# Mutating a nanobody against a RimP domain

The target is the ribosome maturation factor RimP N-terminal domain-containing protein from Lachnospiraceae.

Target sequence: MRHEIKKIAKITDELTTFFLEYNAKIVEIKLEETGENKIISVLAKQIDNVDEVIKEIKEHLSYERAIEMEEYYWELTGESECHDGLSLVGVMVDEASLDYSIEDSFVYVELIRKHEVQRKKK

Starting nanobody, numbered sequentially along the chain: QVQLQESGGGLVQAGGSLRLSCAASGRTLSFRSMGWFRQAPGKEREFVAAVNWSDGSTYNADSVKGRFTISRDNAKNTVSLQMNSLKPEDTAVYYCAASYEDILSDGPLLYWGQGTQVTVSS

Here is the predicted structure of the unmutated complex.
Amino acid sequence: MRHEIKKIAKITDELTTFFLEYNAKIVEIKLEETGENKIISVLAKQIDNVDEVIKEIKEHLSYERAIEMEEYYWELTGESECHDGLSLVGVMVDEASLDYSIEDSFVYVELIRKHEVQRKKK
Amino acid sequence: QVQLQESGGGLVQAGGSLRLSCAASGRTLSFRSMGWFRQAPGKEREFVAAVNWSDGSTYNADSVKGRFTISRDNAKNTVSLQMNSLKPEDTAVYYCAASYEDILSDGPLLYWGQGTQVTVSS
């Protein structure tokens, strides 16, 4: 409950910081709650080095890697901070989807956090 | 990769009706809005109608207001354009469009379909 709200806010904070550090001139964030899922969507536009942003997102927001990293960090440190803000986002979400255009210099990320999935075994 | 496929175009007599449909396929990322544009020979592409997924609001260009109705089908991930009281001036290639932002925002980034021909004869 309180923990969940703080996690959603933290995801938003990390995403915003990430895109602004890469000089995105427009960052648009939408939060939706559907009762069972929380959906965080980010559209970042006018990114100078969009290739590098795409590379970082793919490296740190893989769905399969997010599950493994969450278990790893919780086992070792509990609630300690990760090195990379995107790595933290990756362990906090169940699904991550990416679309982008190098020509149009935009990146769109859609993250899904499901109510029940927090364990390695399913 | 997102693909938009239009259907329903054709030849119709003035005063008649047509219904266009557009299906979005590929990755299941959530668009904020979908809509229709058209381009007559020798003219610039112009906005026809749009629907916003989040609140269901619709917008029509003044030239088609009262004659065209856009609708969405969330279950089928489609948008449709009901075109009534067709005039020869409505003759154009009709393009489905989708965006992660509002289609009516300043400089929206749009995905485009291939287009479907609508011809209204006298």
């Amino acid at each position: 409950m309180r923990h969940e709200i703080k996690k959603i806010a933290k995801i938003t904070d990390e995403l915003t910081t990430f895109f602004l550090e890469y000089n995105a001139k427009i960052v648009e964030i939408k939060l939706e709650e559907t009762g069972e899922n929380k959906i965080i969507s980010v559209l970042a536009k006018q990114i100078d080095n969009v290739d590098e942003v795409i590379k970082e997102i793919k490296e740190h927001l893989s769905y399969e890697r997010a599950i493994e990293m969450e278990e790893y960090y919780w086992e070792l440190t509990g609630e300690s901070e990760c090195h990379d803000g995107l790595s933290l986002v990756g362990v906090m979400v169940d699904e991550a989807s990416l679309d982008y255009s190098i020509e149009d210099s935009f990146v769109y990320v859609e993250l899904i956090r499901k109510h029940e999935v927090q364990r390695k075994k399913k | 990769q997102v693909q938009l496929q239009e259907s329903g175009g054709g030849l119709v007599q003035a005063g008649g009706s047509l219904r266009l449909s557009c299906a979005a396929s590929g990755r299941t990322l959530s668009f904020r809005s979908m809509g229709w544009f058209r381009q007559a020979p020798g003219k610039e592409r112009e906005f026809v109608a749009a629907v916003n997924w989040s609140d269901g609001s619709t917008y029509n260009a003044d030239s088609v207001k009262g004659r065209f109705t856009i609708s969405r089908d969330n279950a089928k991930n489609t948008v449709s354009l009901q075109m009534n009281s067709l005039k020869p001036e409505d003759t154009a290639v009709y393009y489905c469009a989708a965006s992660y932002e509002d289609i009516l925002s300043d400089g929206p980034l749009l995905y485009w379909g291939q287009g479907t021909q609508v011809t209204v004869s006298s």

All structures and outcomes here are computed, so every statement about binding is a prediction from a modeled interface, not a measurement.

## Round 1: leucine 109 to glutamate, tyrosine 111 to glutamine

Mutating leucine 109 to glutamate and tyrosine 111 to glutamine in the nanobody's CDR3 loop puts the variant far behind in the prediction. In the parent, Leu109 rests against the target's Lys45, Asp104 and Phe106, and Tyr111 hydrogen-bonds to target Asp99. The variant finds no reliable placement. A carboxylate may suit that aromatic and acidic patch poorly, though either mutation could be responsible. The starting design remains the parent.

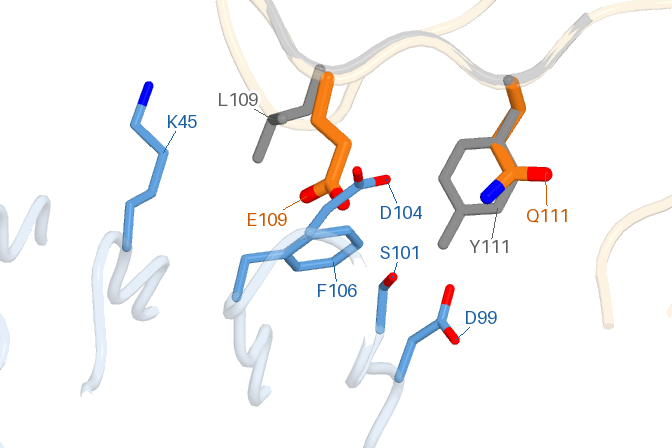
Glu109 and Gln111 are laid onto the parent's pose, with old side chains gray, new ones orange, and target residues, including Lys45, Asp99 and Phe106, blue. Dashes in these pictures mark polar contacts in a single prediction; the discussion ignores those that don't recur across predictions.

## Round 2: leucine 29 to proline, tyrosine 111 to asparagine

With leucine 29 changed to proline and tyrosine 111 to asparagine, the design comes out ahead. In CDR1, Pro29 keeps leucine's contacts with the target strand residues Ser97, Asp99, Tyr108 and Glu110, and adds Leu98. Its ring may also steady the loop.

Asn111 gives up the hydrogen bond to target Asp99, but the backbone of binder Val2 now makes one. Binder Arg32 loses its salt bridge to target Glu28. The credit cannot be divided, and both mutations pass into the new parent.

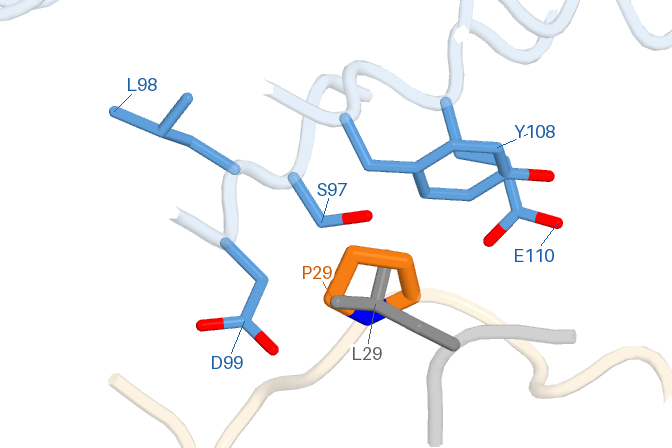
Leucine 29 to proline is shown with target Ser97, Leu98, Asp99, Tyr108 and Glu110.

## Round 3: phenylalanine 31 to tyrosine, tyrosine 100 to leucine

Changing phenylalanine 31 to tyrosine and tyrosine 100 to leucine leaves the design far behind, with no dependable pose. Binder Phe31 only grazes target Asp99, whereas binder Tyr100, in CDR3, hydrogen-bonds to it and packs against Asp99, Phe106 and Tyr108. Losing that ring and hydroxyl seems the likelier cause. The parent stays.

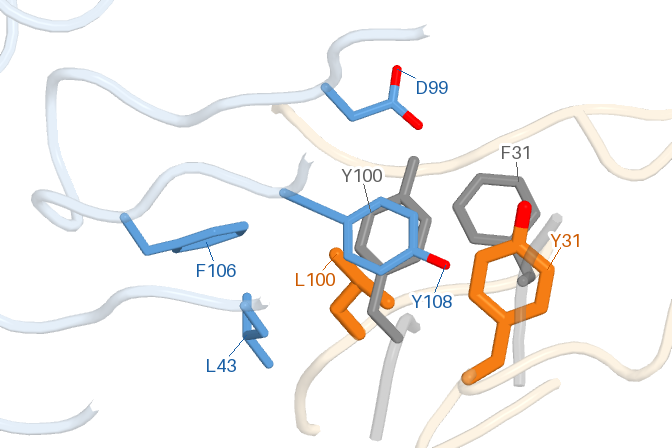
Binder Leu100 and Tyr31 appear beside target Leu43, Asp99, Phe106 and Tyr108.

## Round 4: proline 29 to phenylalanine, tyrosine 100 to phenylalanine

Proline 29 to phenylalanine, paired with tyrosine 100 to phenylalanine, falls far behind and is discarded. The variant cannot be placed with confidence. Binder Phe100 keeps a ring but cannot donate the hydrogen bond to target Asp99, and Phe29 may be too bulky for proline's site.

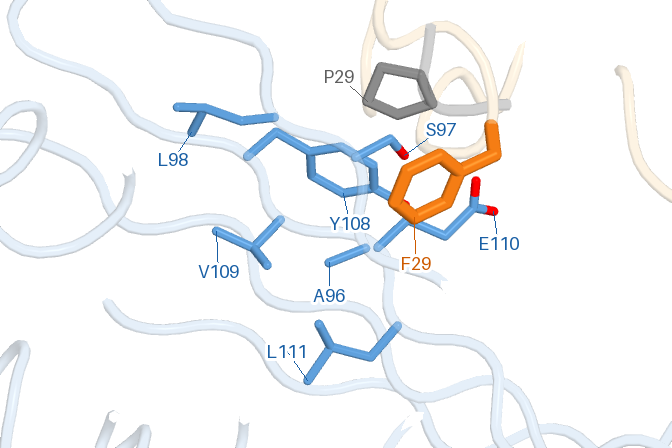
Proline 29 to phenylalanine is laid onto the parent's pose near target Ser97, Leu98, Tyr108 and Glu110.

## Round 5: proline 29 to isoleucine, tyrosine 100 to phenylalanine

Combining proline 29 to isoleucine with tyrosine 100 to phenylalanine also comes out far behind. A smaller side chain than phenylalanine at 29 does not restore a credible pose. Suspicion falls on the missing hydroxyl at binder position 100, shared with the previous round, but isoleucine's branching could also disturb CDR1. Neither mutation is kept.

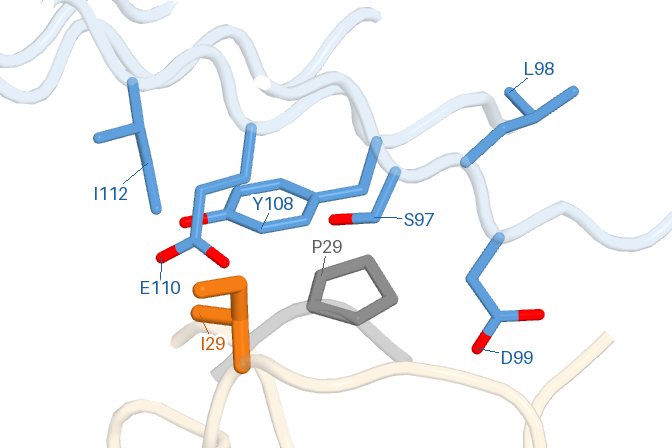
Proline 29 to isoleucine is overlaid on the parent's pose beside target Ser97, Asp99, Tyr108 and Glu110.

## Round 6: tyrosine 100 to tryptophan, leucine 109 to asparagine

The prediction ranks tyrosine 100 to tryptophan with leucine 109 to asparagine far behind the parent, which stays. No trustworthy pose emerges. Both original residues pack against target Phe106; tryptophan enlarges one and moves its hydrogen-bond donor, while asparagine makes the other polar. Either could spoil the fit.

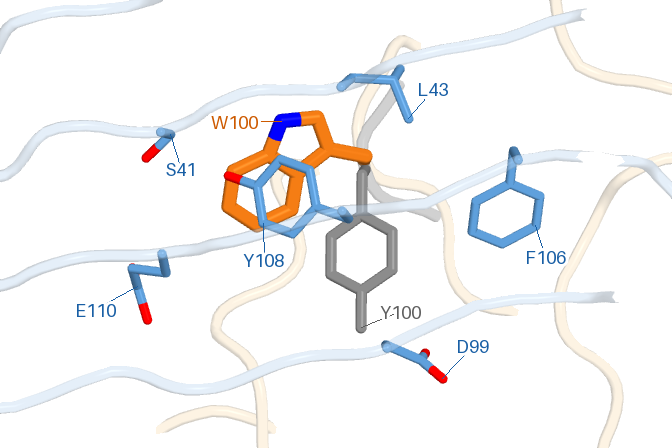
Tyrosine 100 to tryptophan is laid onto the parent's pose among target Leu43, Asp99, Phe106 and Tyr108.

## Round 7: serine 30 to threonine

Serine 30 to threonine, in CDR1, comes out behind and is dropped. Threonine retains serine's backbone and side-chain hydrogen bonds to target Glu110, while binder Leu109 loses contact with target Asp104. The extra methyl group may shift the binder a little, but the local contacts do not explain the decline.

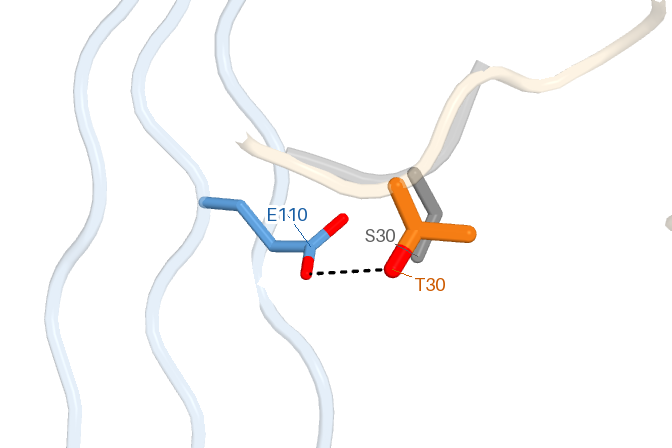
Serine 30 to threonine is shown next to target Glu110.

## Round 8: arginine 27 to tyrosine

Mutating arginine 27 to tyrosine sends the design far behind, without a convincing pose. This CDR1 arginine only brushes target Glu95, so direct contact hardly accounts for the result. Its positive charge may help near an acidic surface, or it may support the loop's shape. Arg27 stays.

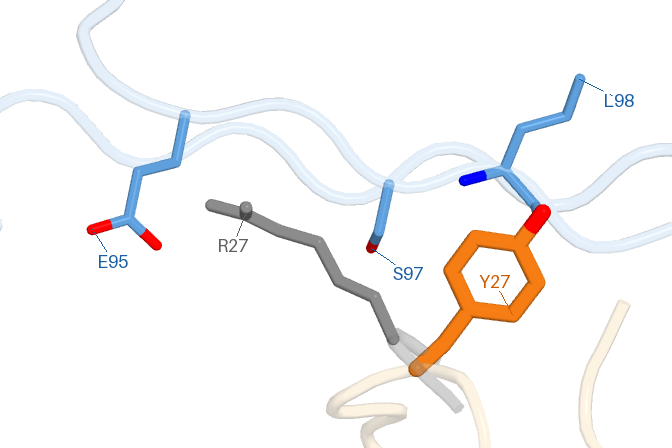
Arginine 27 to tyrosine is drawn with target Glu95, Ser97 and Leu98.

## Round 9: threonine 28 to glycine

Threonine 28 to glycine comes out ahead in the prediction. The threonine lightly touches target Ser97 and Glu110, and glycine only Ser97. Binder Ser30 also loses its side-chain hydrogen bond to Glu110, keeping the backbone one. These losses do not explain a gain; perhaps glycine's flexibility lets the backbone settle beside Pro29. This variant becomes the parent.

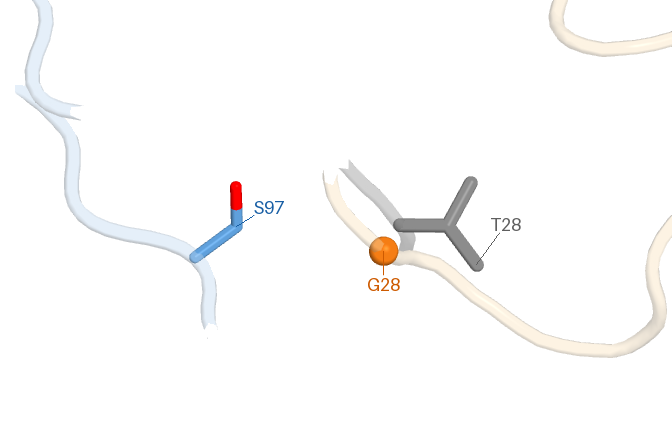
Threonine 28 to glycine is shown beside target Ser97.

## Round 10: leucine 110 to proline, asparagine 111 to tyrosine

Together, leucine 110 to proline and asparagine 111 to tyrosine finish far behind. Neither parent residue holds a lasting contact, whereas both replacements pack against target Phe106 and Tyr111 hydrogen-bonds to target Asp99. However, binder Val2 loses its packing and backbone bond to Asp99, and binder Gln1 leaves target Ser101. The new CDR3 contacts may come at the expense of the nanobody's N-terminus. The parent is retained.

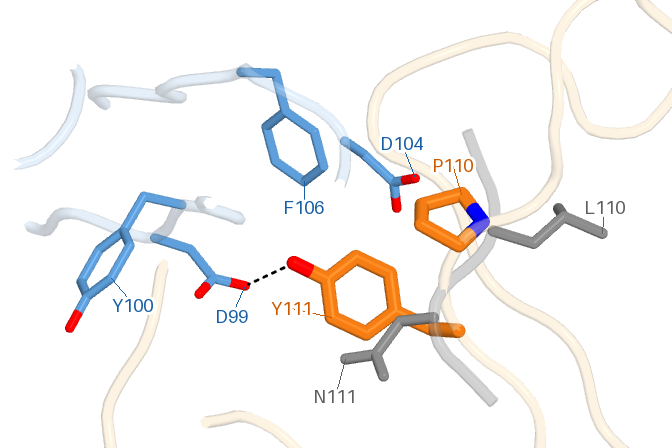
Binder Pro110 and Tyr111 are shown with target Asp99, Tyr100, Asp104 and Phe106.

## Round 11: glycine 28 to phenylalanine

Glycine 28 to phenylalanine lands far behind and is set aside. Where glycine just grazes target Ser97, the large ring leaves the binder without a reliable placement. The loop probably lacks room for it, or needs glycine's backbone freedom.

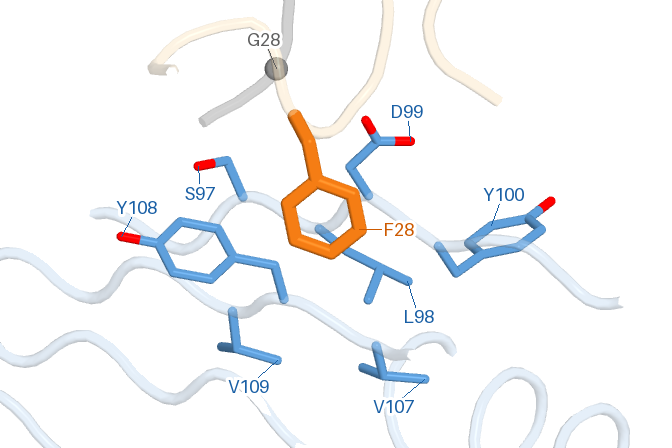
Glycine 28 to phenylalanine is overlaid on the parent's pose near target Ser97, Leu98, Asp99 and Tyr108.

## Round 12: tyrosine 100 to leucine

On its own, tyrosine 100 to leucine comes out far behind, again with no dependable pose. Leucine can neither hydrogen-bond to target Asp99 nor offer a flat ring to target Phe106 and Tyr108. This isolates the importance of the binder's tyrosine, which stays, although it does not separate the ring's contribution from the hydroxyl's.

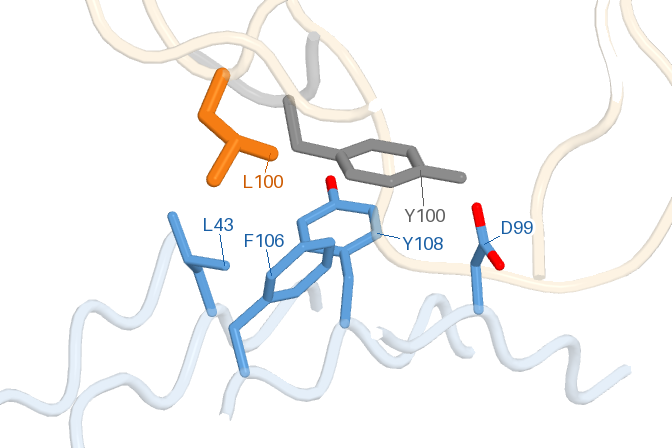
Tyrosine 100 to leucine is laid onto the parent's pose with target Leu43, Asp99, Phe106 and Tyr108.

## Round 13: serine 30 to leucine

Far behind the parent comes serine 30 to leucine, which yields no credible pose. The parent's hydrogen bond to target Glu110 uses the backbone, which leucine also has, so crowding is a plausible cause. That would fit threonine's milder setback. Serine is kept.

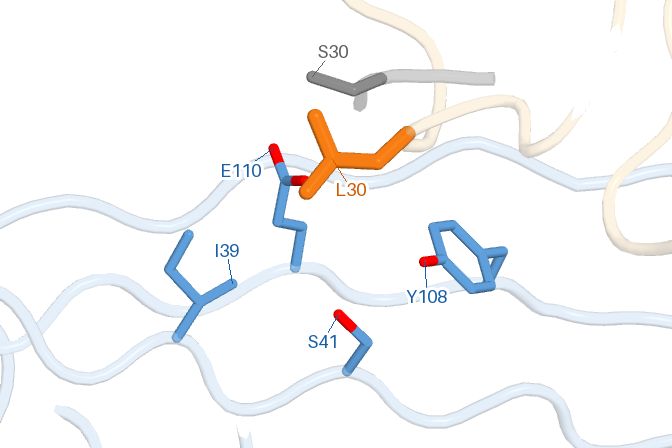
Serine 30 to leucine is superimposed on the parent's pose near target Ile39, Ser41, Tyr108 and Glu110.

## Round 14: proline 29 to histidine

Proline 29 to histidine drops far behind in the prediction. Proline's packing against target Ser97, Leu98, Asp99, Tyr108 and Glu110 disappears, and histidine holds no persistent contact. Binder Ser30 regains its side-chain bond to Glu110, while Gln1 loses target Ser101. The site appears to prefer a nonpolar, aliphatic residue, and Pro29 remains.

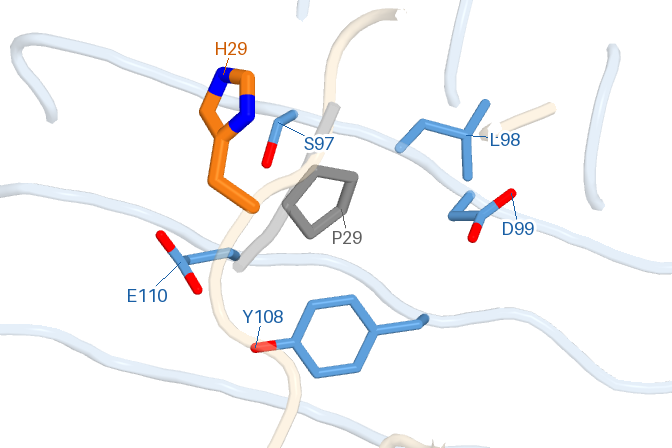
Proline 29 to histidine is shown with target Ser97, Leu98, Asp99, Tyr108 and Glu110.

## Round 15: serine 105 to aspartate, asparagine 111 to lysine

The pairing of serine 105 to aspartate and asparagine 111 to lysine comes out far behind. Unlike asparagine, Lys111 forms a salt bridge with target Asp99, and binder Gln1 trades packing on target Ser101 for a hydrogen bond to the backbone of target Tyr100. CDR3 position 105 has no stable contact before or after. These contacts leave the setback unexplained, though aspartate might alter the loop or repel the acidic target. The parent stands.

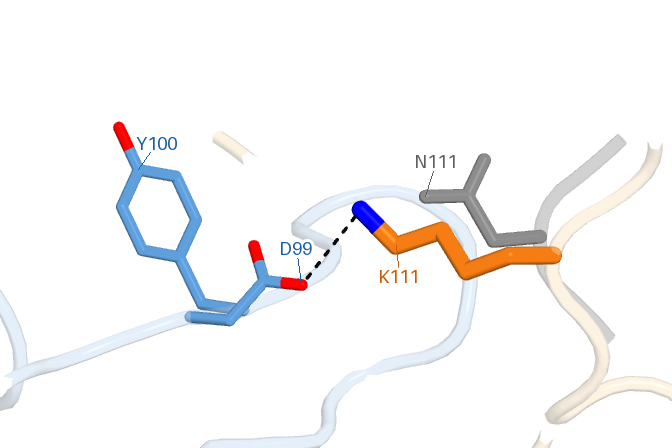
Asparagine 111 to lysine is drawn beside target Asp99 and Tyr100.

## Round 16: glycine 28 to isoleucine, leucine 109 to isoleucine

Glycine 28 to isoleucine with leucine 109 to isoleucine ends far behind and is not kept. No reliable pose is found. Bulk at 28, near target Ser97, may be the problem, as it seems to be with phenylalanine. Branching closer to the backbone at 109 could also upset the packing against target Lys45, Asp104 and Phe106.

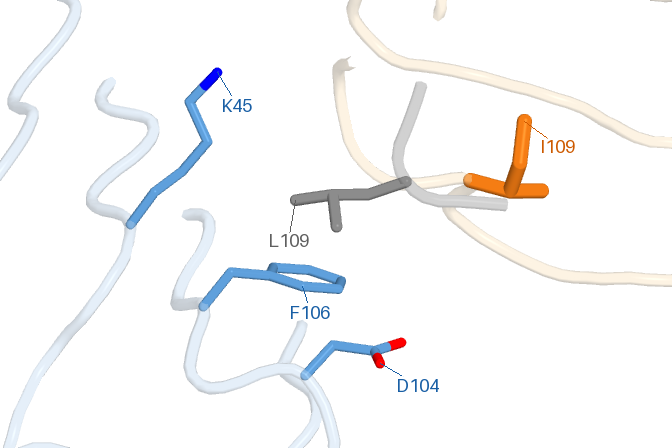
Leucine 109 to isoleucine is shown with target Lys45, Asp104 and Phe106.

## Round 17: arginine 32 to asparagine

Arginine 32 to asparagine comes out about level with the parent. The CDR1 arginine sits near the like charge of target Lys30, which neutral asparagine merely brushes. Binder Ser30 recovers its side-chain bond to target Glu110, and Gln1 loses target Ser101. Removing the apparent repulsion brings no net predicted gain, so Arg32 stays.

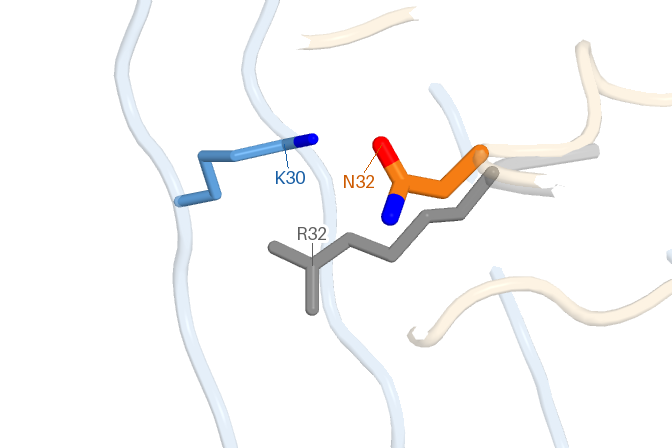
Arginine 32 to asparagine is shown near target Lys30.

## Round 18: proline 108 to alanine, asparagine 111 to lysine

With proline 108 changed to alanine and asparagine 111 to lysine, the design comes out ahead, and both mutations are kept. Where asparagine has no lasting contact, Lys111 packs against target Asp99, forms a salt bridge with it and hydrogen-bonds to the backbone of target Tyr100. Binder Gln1 loses target Ser101.

Binder position 108 has no steady contact either way, but alanine may relax CDR3. Since Lys111 also appears in the much poorer variant of round 15, its value seems to depend on the surrounding loop, and neither mutation earns sole credit.

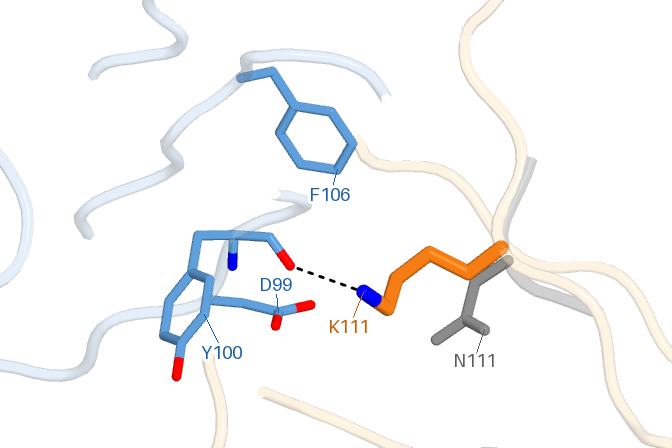
Asparagine 111 to lysine is shown with target Asp99, Tyr100 and Phe106.

## The resulting design

The round 18 variant is the best overall, far ahead of the start in the prediction and with a confidently modeled interface. It carries threonine 28 to glycine, leucine 29 to proline, proline 108 to alanine and tyrosine 111 to lysine.

Final sequence: QVQLQESGGGLVQAGGSLRLSCAASGRGPSFRSMGWFRQAPGKEREFVAAVNWSDGSTYNADSVKGRFTISRDNAKNTVSLQMNSLKPEDTAVYYCAASYEDILSDGALLKWGQGTQVTVSS

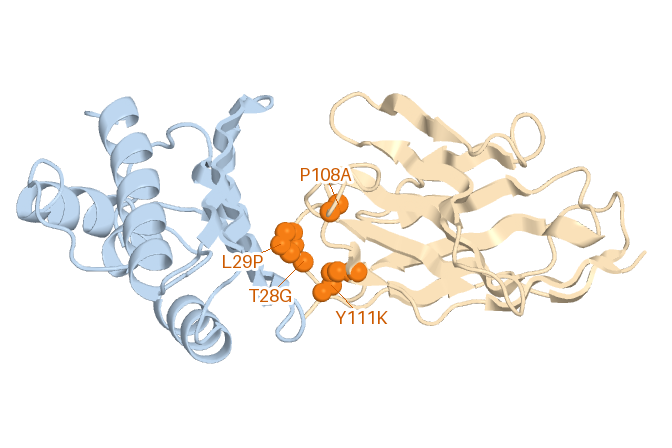
The whole final complex shows the target in pale blue, the binder in pale orange and the side chains that differ from the start as orange spheres.

## What this target wants from a binder

The predictions favor a binder organized around the target's Asp99 and the neighboring aromatic residues Phe106 and Tyr108. Tyrosine at binder position 100 serves all three, offering a hydrogen bond and a ring. With alanine at 108, lysine at 111 adds a complementary charge for Asp99. The framework helps too: binder Val2 and Gln1 make backbone hydrogen bonds to target Asp99 and Tyr100, respectively.

In CDR1, the models prefer compact residues: glycine at 28, proline at 29 against the target's strands, and serine at 30, whose backbone bonds to target Glu110. In CDR3, Leu109 packs against target Lys45 and Phe106, while Glu101 packs against target Leu43 and pairs with Lys45. The support for these two is less direct, since Leu109 is only mutated in combination and Glu101 never is.

The predictions argue against bulky residues at binder positions 28 and 30, histidine at 29, and replacing Arg27 or Tyr100. They also caution against judging a mutation by a new hydrogen bond or salt bridge alone, because several variants gain one and still come out far behind.